Designing a nanobody against a sulfurtransferase

An asparagine on a loop of the target, a sulfurtransferase, lies at the heart of this binding site, with acidic residues close on either side. All structures here are models, so every effect on binding is a prediction rather than a measurement.

The target sequence: MYGEEMTLADLERDNNGYLKDLNEWNEDIAVELSKEEGITLTDDSFKLINFLRNEYINNNANQPNERNMVKSLKDDWKGKLSTKELYVLFPKGPAKQAGKIAGLPETKRKGGY

The starting nanobody: QVQLVESGGGSVQAGGSLRLSCAASGSDVSSNNNGWYRQAPGKQRELVAAIQADGLTIYADFVKGRFTISRDNAKNTVYLQMNSLKPEDTAVYYCKAIARILSLGGKLFRYWGQGTQVTVSS

In silico complex, binder last:
Amino acid sequence: MYGEEMTLADLERDNNGYLKDLNEWNEDIAVELSKEEGITLTDDSFKLINFLRNEYINNNANQPNERNMVKSLKDDWKGKLSTKELYVLFPKGPAKQAGKIAGLPETKRKGGY
Amino acid sequence: QVQLVESGGGSVQAGGSLRLSCAASGSDVSSNNNGWYRQAPGKQRELVAAIQADGLTIYADFVKGRFTISRDNAKNTVYLQMNSLKPEDTAVYYCKAIARILSLGGKLFRYWGQGTQVTVSS
């Protein structure tokens, strides 16, 4: 079978725009997803993105809360890290936006009783 | 030109085992993200297991420890060991490779095998 170039337009997404296949994600796709979110990715953005992917893939689909993101990334961050800095990078919510840009499934609703 | 050839499919009774092989040519499996996907009649194709270039593995929830993906870089082959098979595992299984092609500007391309049928009878 001939190869197909991989662009965001060719990937399967759910109704809310989340990638269906974790294995088809790469940094070029992350950049295209970030454009849809109105976000310019930086090296610091990718520190969070990579952390979220690692936690999901290697840690029983764990999706960290914002305090755990800060705790885990603090030692490798150049400069001060708090939740404020995460919101500068991902203004509509670091868990939601960085998770989507990381090609991870939509988080389950925390308020779903 | 990257080519993927699946083998190892067939019929087995529930509780049995099969090992699928995906022999690759035209790129090194050690440099690719590789995966096994399946499609049952009337259903969408779904990820079963993947092994990324760095060796990181991904499994779908329905696998529940029954399947193991691996690769043999010397044989340029990706395997899916399927144990404790259930009738609901009946599907066509496809291998996929995601490779960066330097001669085409370093862009990423995905390649599919032709598929191999797995049938699990009760």

Residues are numbered sequentially along each chain, not by an antibody scheme. The asparagine is target N23, which the binder meets with framework Y37 and CDR2 A50, while K96 forms salt bridges to target D21 and E24. The binder's CDR3 runs along the target's acidic N-terminal stretch, and its CDR2 reaches a helix at target I57. Each mutant is built on the current lead, the best design so far, and compared with it. Swaps always name binder residues.

T57L is predicted to be helpful and becomes the current lead. This CDR2 threonine only grazes target I57, and leucine grazes both I57 and N58. A more hydrophobic side chain may suit the edge of the helix, but such light contact explains little.

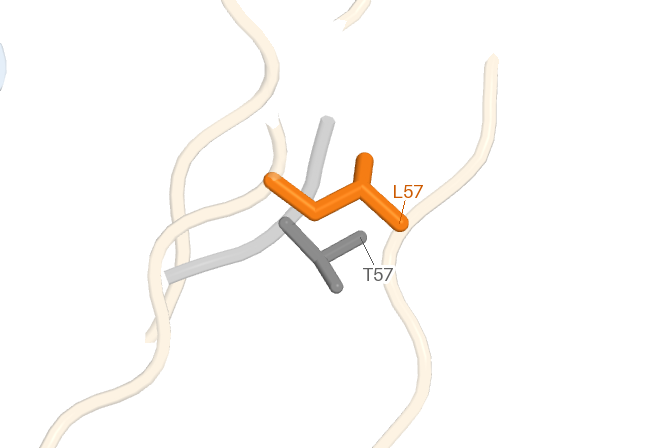
T57L in close-up, with the old side chain gray and the new one orange; target residues, blue in these views, are too distant to be drawn here. Only one of the repeated predictions is pictured each time, with dashes for its possible hydrogen bonds; the description keeps to bonds found in a majority of the models.

Q52L/Y111T scores far below the current lead, and the model finds no reliable placement for it. In the lead, CDR2 Q52 hydrogen-bonds to target R53, and CDR3 Y111 rests against target Y2 and G3. Leucine cannot make that bond and threonine lacks the broad ring, so either swap could be responsible.

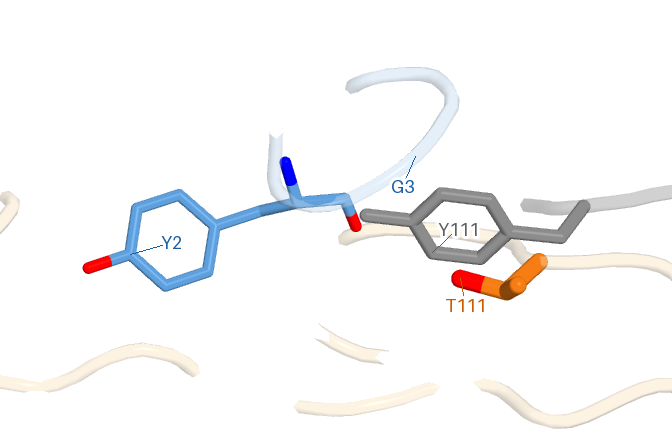
Y111T beside target Y2 and G3.

L57I/L108N is more likely to bind, by the model, and both swaps are kept. Position 57 still just brushes the helix. In CDR3, N108 retains the leucine's backbone hydrogen bond and packing with target M6, and adds hydrogen bonds to target N26 and D28. Binder Q52 also gains a bond to the backbone of target W25. An amide beside polar partners is a plausible source of the gain, though the swaps arrive together.

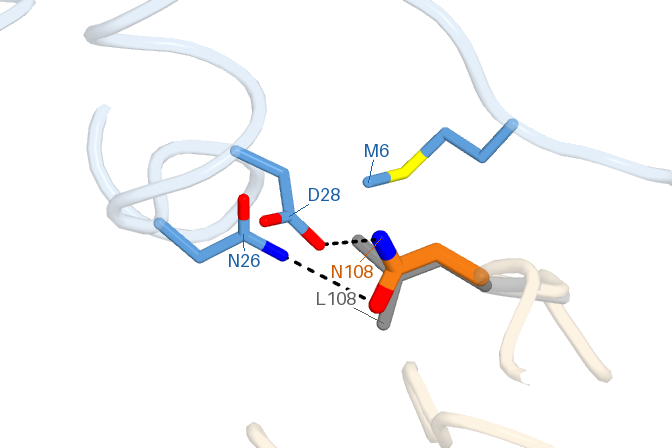
L108N with target M6, N26 and D28.

G35R/I58V is predicted to be very harmful, leaving no dependable model of the complex. CDR1 G35 sits at the fringe of target N23, where arginine may find no room. CDR2 I58 lies against target L22, N23 and I57, and the shorter valine might cover that patch less well.

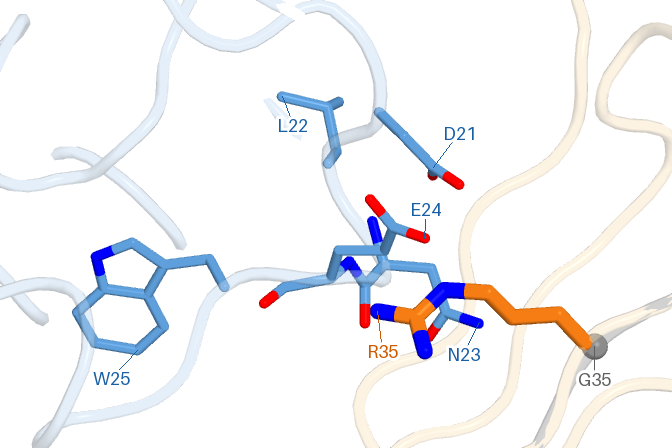
G35R laid onto the earlier design's pose, near target D21, L22, N23, E24 and W25.

I58T/R100L also falls far below the current lead, with its position on the target uncertain. Threonine puts a hydroxyl where isoleucine meets a largely hydrophobic patch, and leucine removes the charge behind the salt bridge from CDR3 R100 to target D28. Their effects cannot be separated.

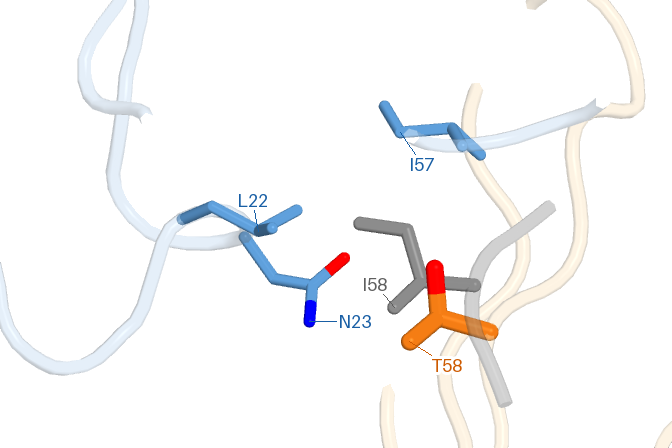
I58T with target L22, N23 and I57.

Q52M/I98Y/F109I is much less likely to bind, by the model. M52 leans on target N23 but gives up glutamine's hydrogen bonds to W25 and R53. In CDR3, Y98 meets target M6 and E24 as isoleucine did, and I109 keeps E4 and E5 while adding G3. Elsewhere, binder I58 loses target N23, and N108 loses its packing on M6 and its bond to D28. The added packing seems a poor exchange for these losses.

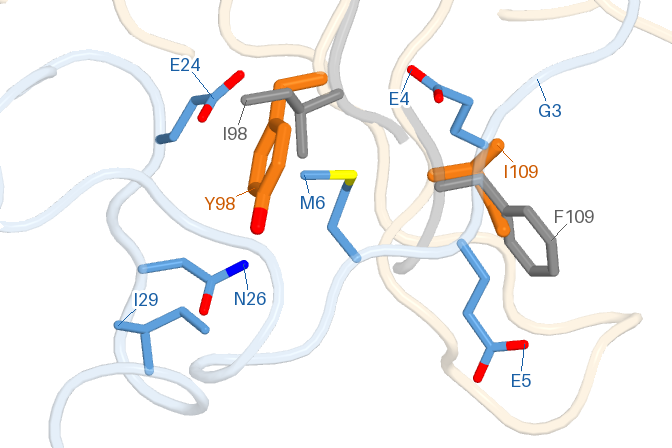
I98Y and F109I among target G3, E4, E5, M6, E24, N26 and I29.

A50M alone is predicted to be strongly harmful, and no convincing complex emerges. The alanine's methyl group sits directly against target N23. Methionine is probably too long for that space and would hold the two surfaces apart.

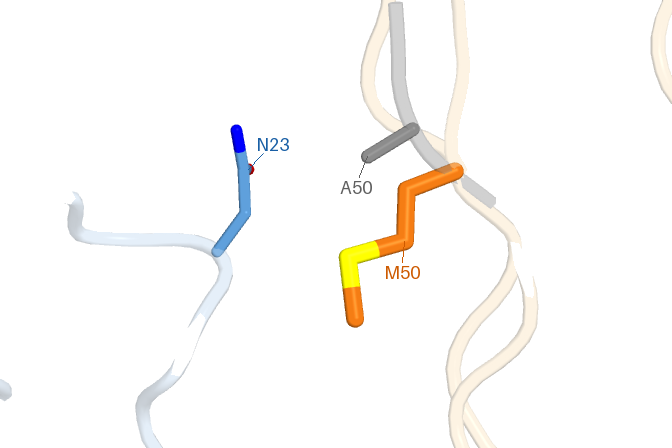
A50M next to target N23.

G35A/I58K scores far below the current lead and cannot be placed with confidence. Alanine adds only a methyl near target N23, though even that could crowd it, while lysine brings a charge to the patch around target L22 and I57. Every replacement of I58 so far has had a companion swap, so the case for isoleucine remains circumstantial.

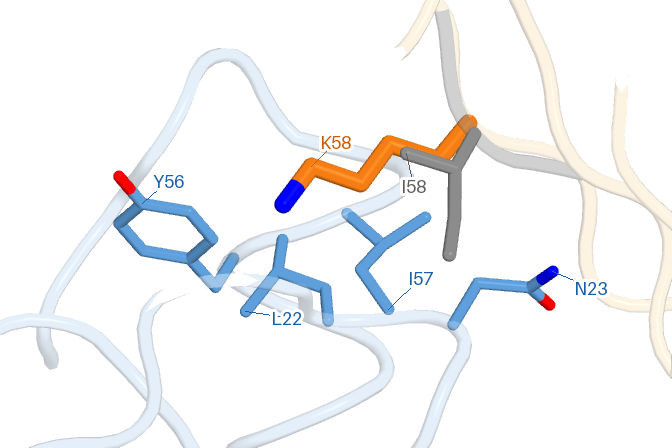
I58K laid onto the earlier design's pose, with target L22, N23, Y56 and I57.

For I98T/F109L the predicted harm is again large, and the binding arrangement is unresolved. Threonine is smaller and more polar than the isoleucine that lies against target M6 and E24. Leucine replaces the ring resting on target E4 and E5 but remains hydrophobic. This mutant alone cannot show which change matters.

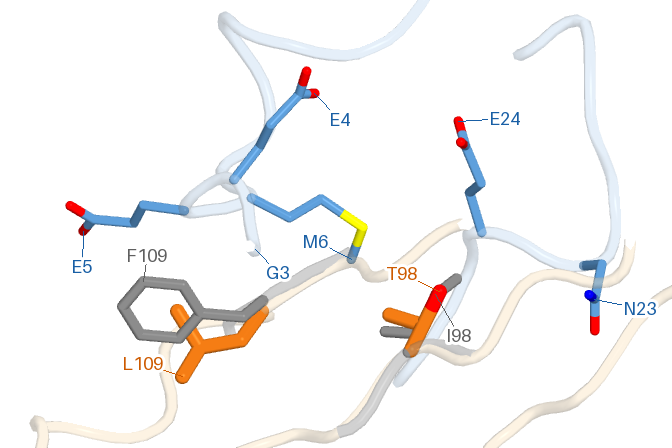
I98T and F109L laid onto the earlier design's pose, with target G3, E4, E5, M6, N23 and E24.

L102E/S103A scores above the current lead and replaces it. Neither CDR3 position touches the target consistently, before or after, and binder K107 even loses its salt bridge to target E5. The contacts do not account for the gain, which might come from the shape of the loop.

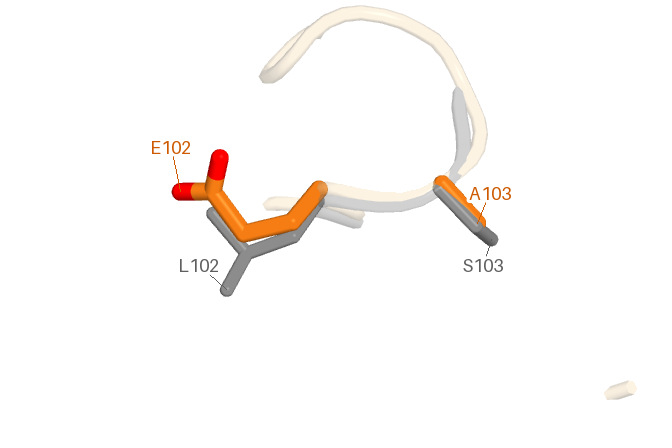
L102E and S103A, with no target residue near enough to draw.

I57L is predicted to be harmless but no better, so isoleucine stays. Both side chains skim target I57 and N58, and the position appears indifferent to their branching. In hindsight, this points to L108N as the useful half of L57I/L108N.

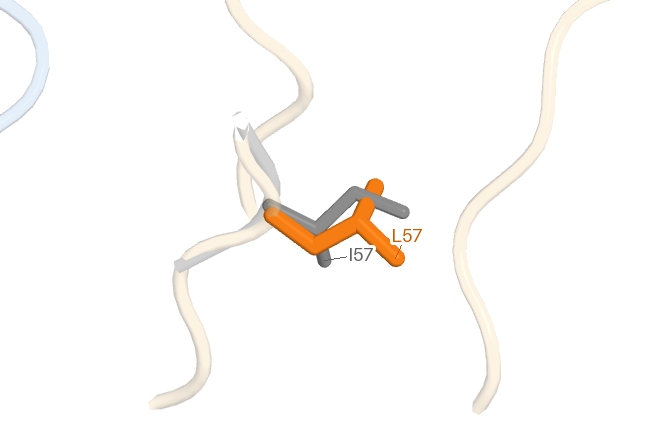
I57L, with no target residue close enough to appear.

N34F/I57L/N108Y is far less likely to bind, by the model. Position 34 in CDR1 stays marginal to target N23, and I57L is neutral alone. Y108 keeps its contacts with target M6 but merely packs against N26 and D28, where asparagine formed hydrogen bonds. Binder N33 loses its bonds to the backbone of target N23 and W25, and Q52 its bond to W25, although K107 regains its salt bridge. Either new ring could be disturbing this polar network.

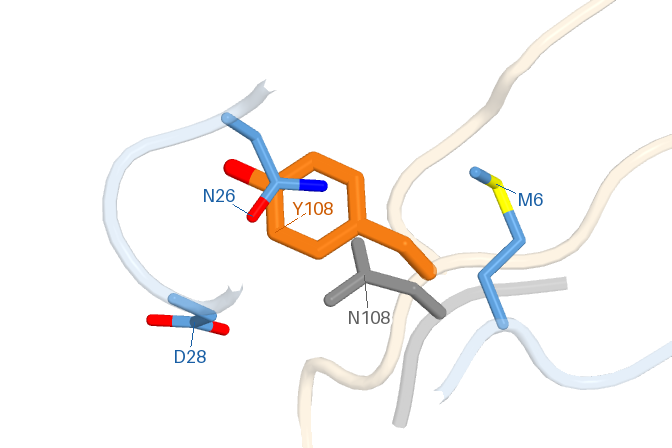
N108Y with target M6, N26 and D28.

L56I/R100F/F109M scores well below the current lead, by a wide margin. CDR2 position 56 still meets target I57, and M109 covers target G3, E4 and E5 as phenylalanine did. R100 only brushes target D28 in this lead, and F100 makes no lasting contact. The K107 salt bridge returns, but binder Q52 loses its hydrogen bonds to target W25 and R53, suggesting that some of the damage is indirect.

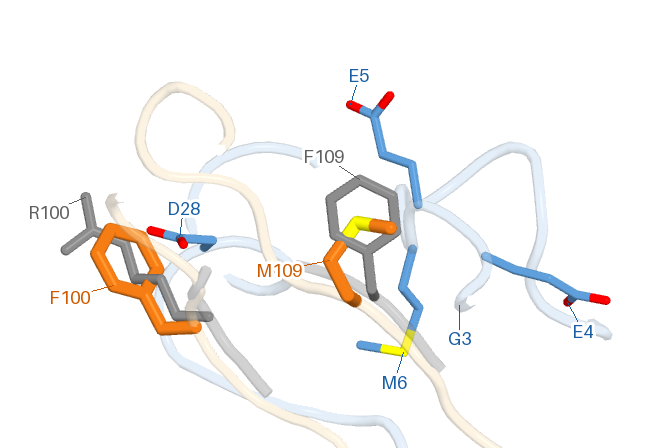
F109M and R100F with target G3, E4, E5, M6 and D28.

D28T/D54T/F109L is predicted to be helpful, and all three swaps carry forward. Binder positions 28 in CDR1 and 54 in CDR2 have no persistent target contact, before or after. L109 covers the same G3, E4 and E5, while binder R110 loses a hydrogen bond to the backbone of target D10. Shedding two negative charges may help against an acidic target, but no swap is isolated. Since leucine is tolerated at 109, I98T becomes the likelier cause of the I98T/F109L result.

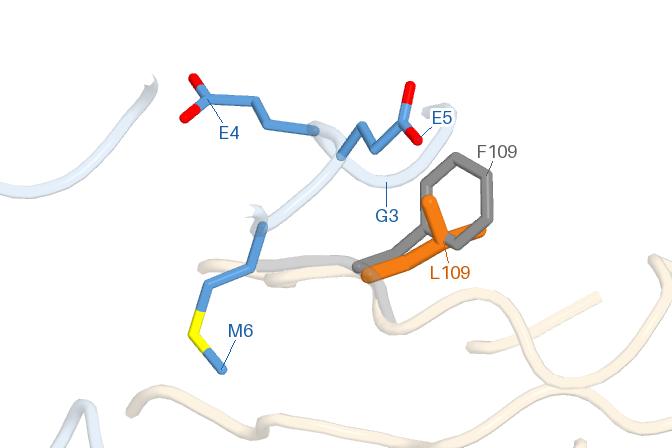
F109L against target G3, E4, E5 and M6.

N108S makes predicted binding much less likely. Serine preserves the contacts with target M6 and the hydrogen bond to N26, but the bond to target D28 disappears. With no other swap present, the inference is fairly direct: asparagine is long enough to engage both polar partners, and serine is not.

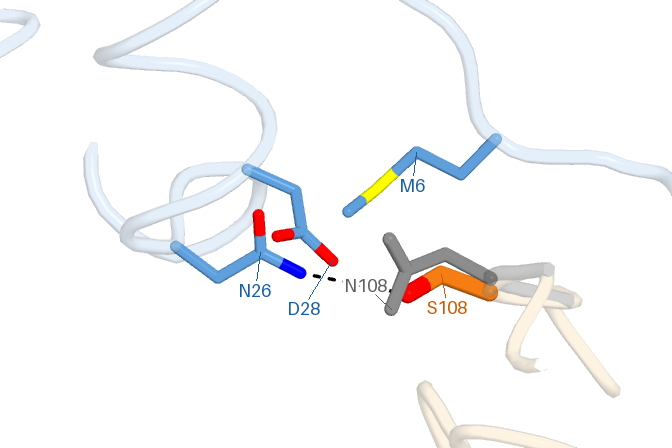
N108S with target M6, N26 and D28.

N33D/R110N lands far below the current lead, without a trustworthy model of the complex. CDR1 N33 hydrogen-bonds to the backbone of target N23 and W25, and aspartate has no side-chain donor to offer. CDR3 R110 bonds backbone to backbone with target E4, forms salt bridges to E4 and E24, and lies against M6. Asparagine lacks its charge and reach, and both swaps make the binder more negative.

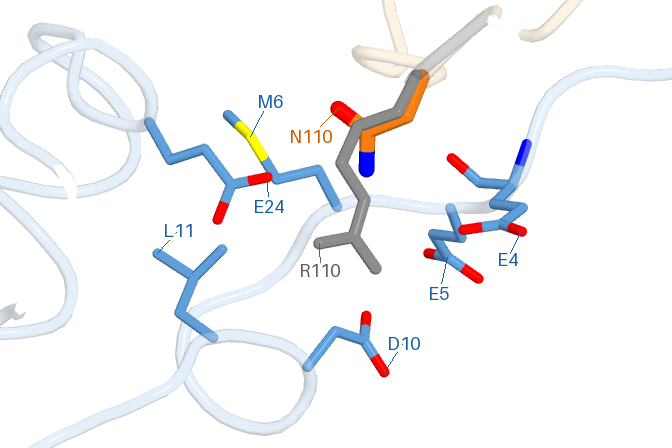
R110N laid onto the earlier design's pose, with target E4, E5, M6, D10, L11 and E24.

K96R/G106H is predicted to do considerable harm. Arginine keeps the packing and salt bridge with target E24 but loses the bridge to D21, and binder Y37 loses its hydrogen bond to target N23. Position 106 in CDR3 only skirts target D28 either way. The exact fit of lysine seems to matter beyond its charge, although replacing the flexible glycine could contribute.

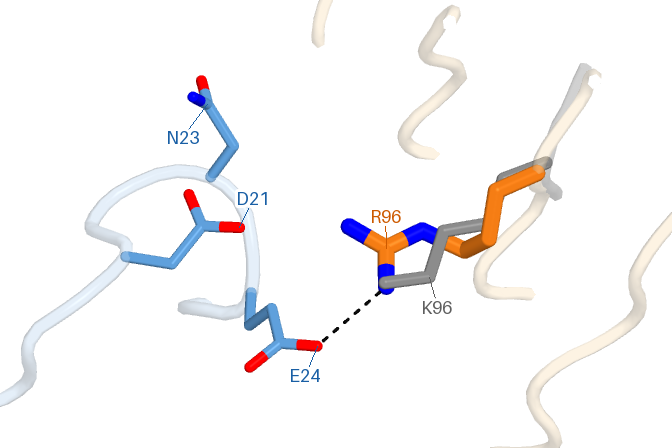
K96R with target D21, N23 and E24.

Q52Y scores far below the current lead, and the model cannot settle on how it binds. Here glutamine hydrogen-bonds to target R53 and to the backbone of N23 and W25. A rigid ring probably cannot stand in for a flexible amide that both donates and accepts, which agrees with the poor showing of the mutants carrying leucine or methionine here.

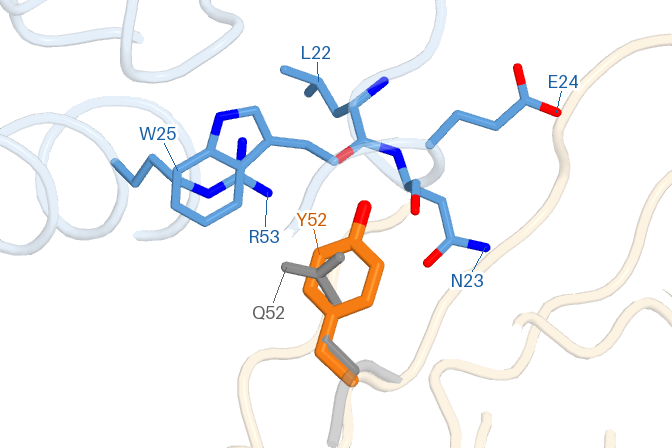
Q52Y laid onto the earlier design's pose, with target L22, N23, E24, W25 and R53.

N33S/Y111D is much less likely to bind, by the model, and has no well-defined placement. Serine may fall short of the target backbone that N33 reaches at N23 and W25. Aspartate replaces the ring lying on target Y2 and G3 with a negative charge near an acidic stretch. Either could explain the drop.

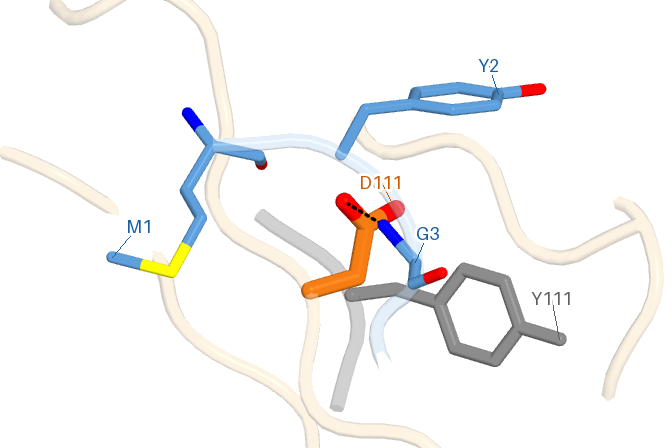
Y111D beside target M1, Y2 and G3.

The best design overall is therefore the lead formed by D28T/D54T/F109L. It differs from the start by D28T/D54T/T57I/L102E/S103A/L108N/F109L, scores far above it, and has a confidently predicted interface.

Its sequence: QVQLVESGGGSVQAGGSLRLSCAASGSTVSSNNNGWYRQAPGKQRELVAAIQATGLIIYADFVKGRFTISRDNAKNTVYLQMNSLKPEDTAVYYCKAIARIEALGGKNLRYWGQGTQVTVSS

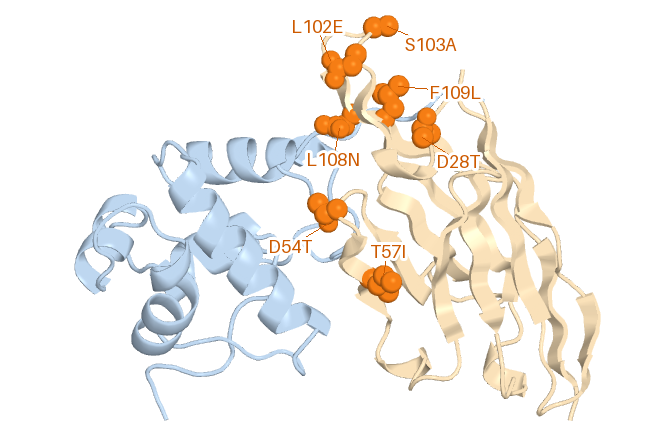
The whole final complex, with the target pale blue, the binder pale orange and the side chains that differ from the start as orange spheres.

For this target, the predictions favor a close, polar fit around its N23 loop: binder amides at 33 and 52 to bond with the backbone, Y37 beside D21 and N23, and a small residue at 50. Asparagine is preferred at binder 108, where it reaches target N26 and D28. These preferences are firmest at 50, 52 and 108, where single swaps test them. Combined swaps also support K96 and R110 against the acidic D21, E24 and E4, and more weakly R100 near target D28.

Around that core, the model favors hydrophobic binder side chains: I58 on target L22 and I57, I98 on M6, leucine or phenylalanine at 109, and the Y111 ring on Y2 and G3. Binder 57 accepts leucine or isoleucine. The changes to avoid, on these predictions, are added bulk beside target N23, loss of the bonding amides, and loss of the positive charges that pair with the target's acids.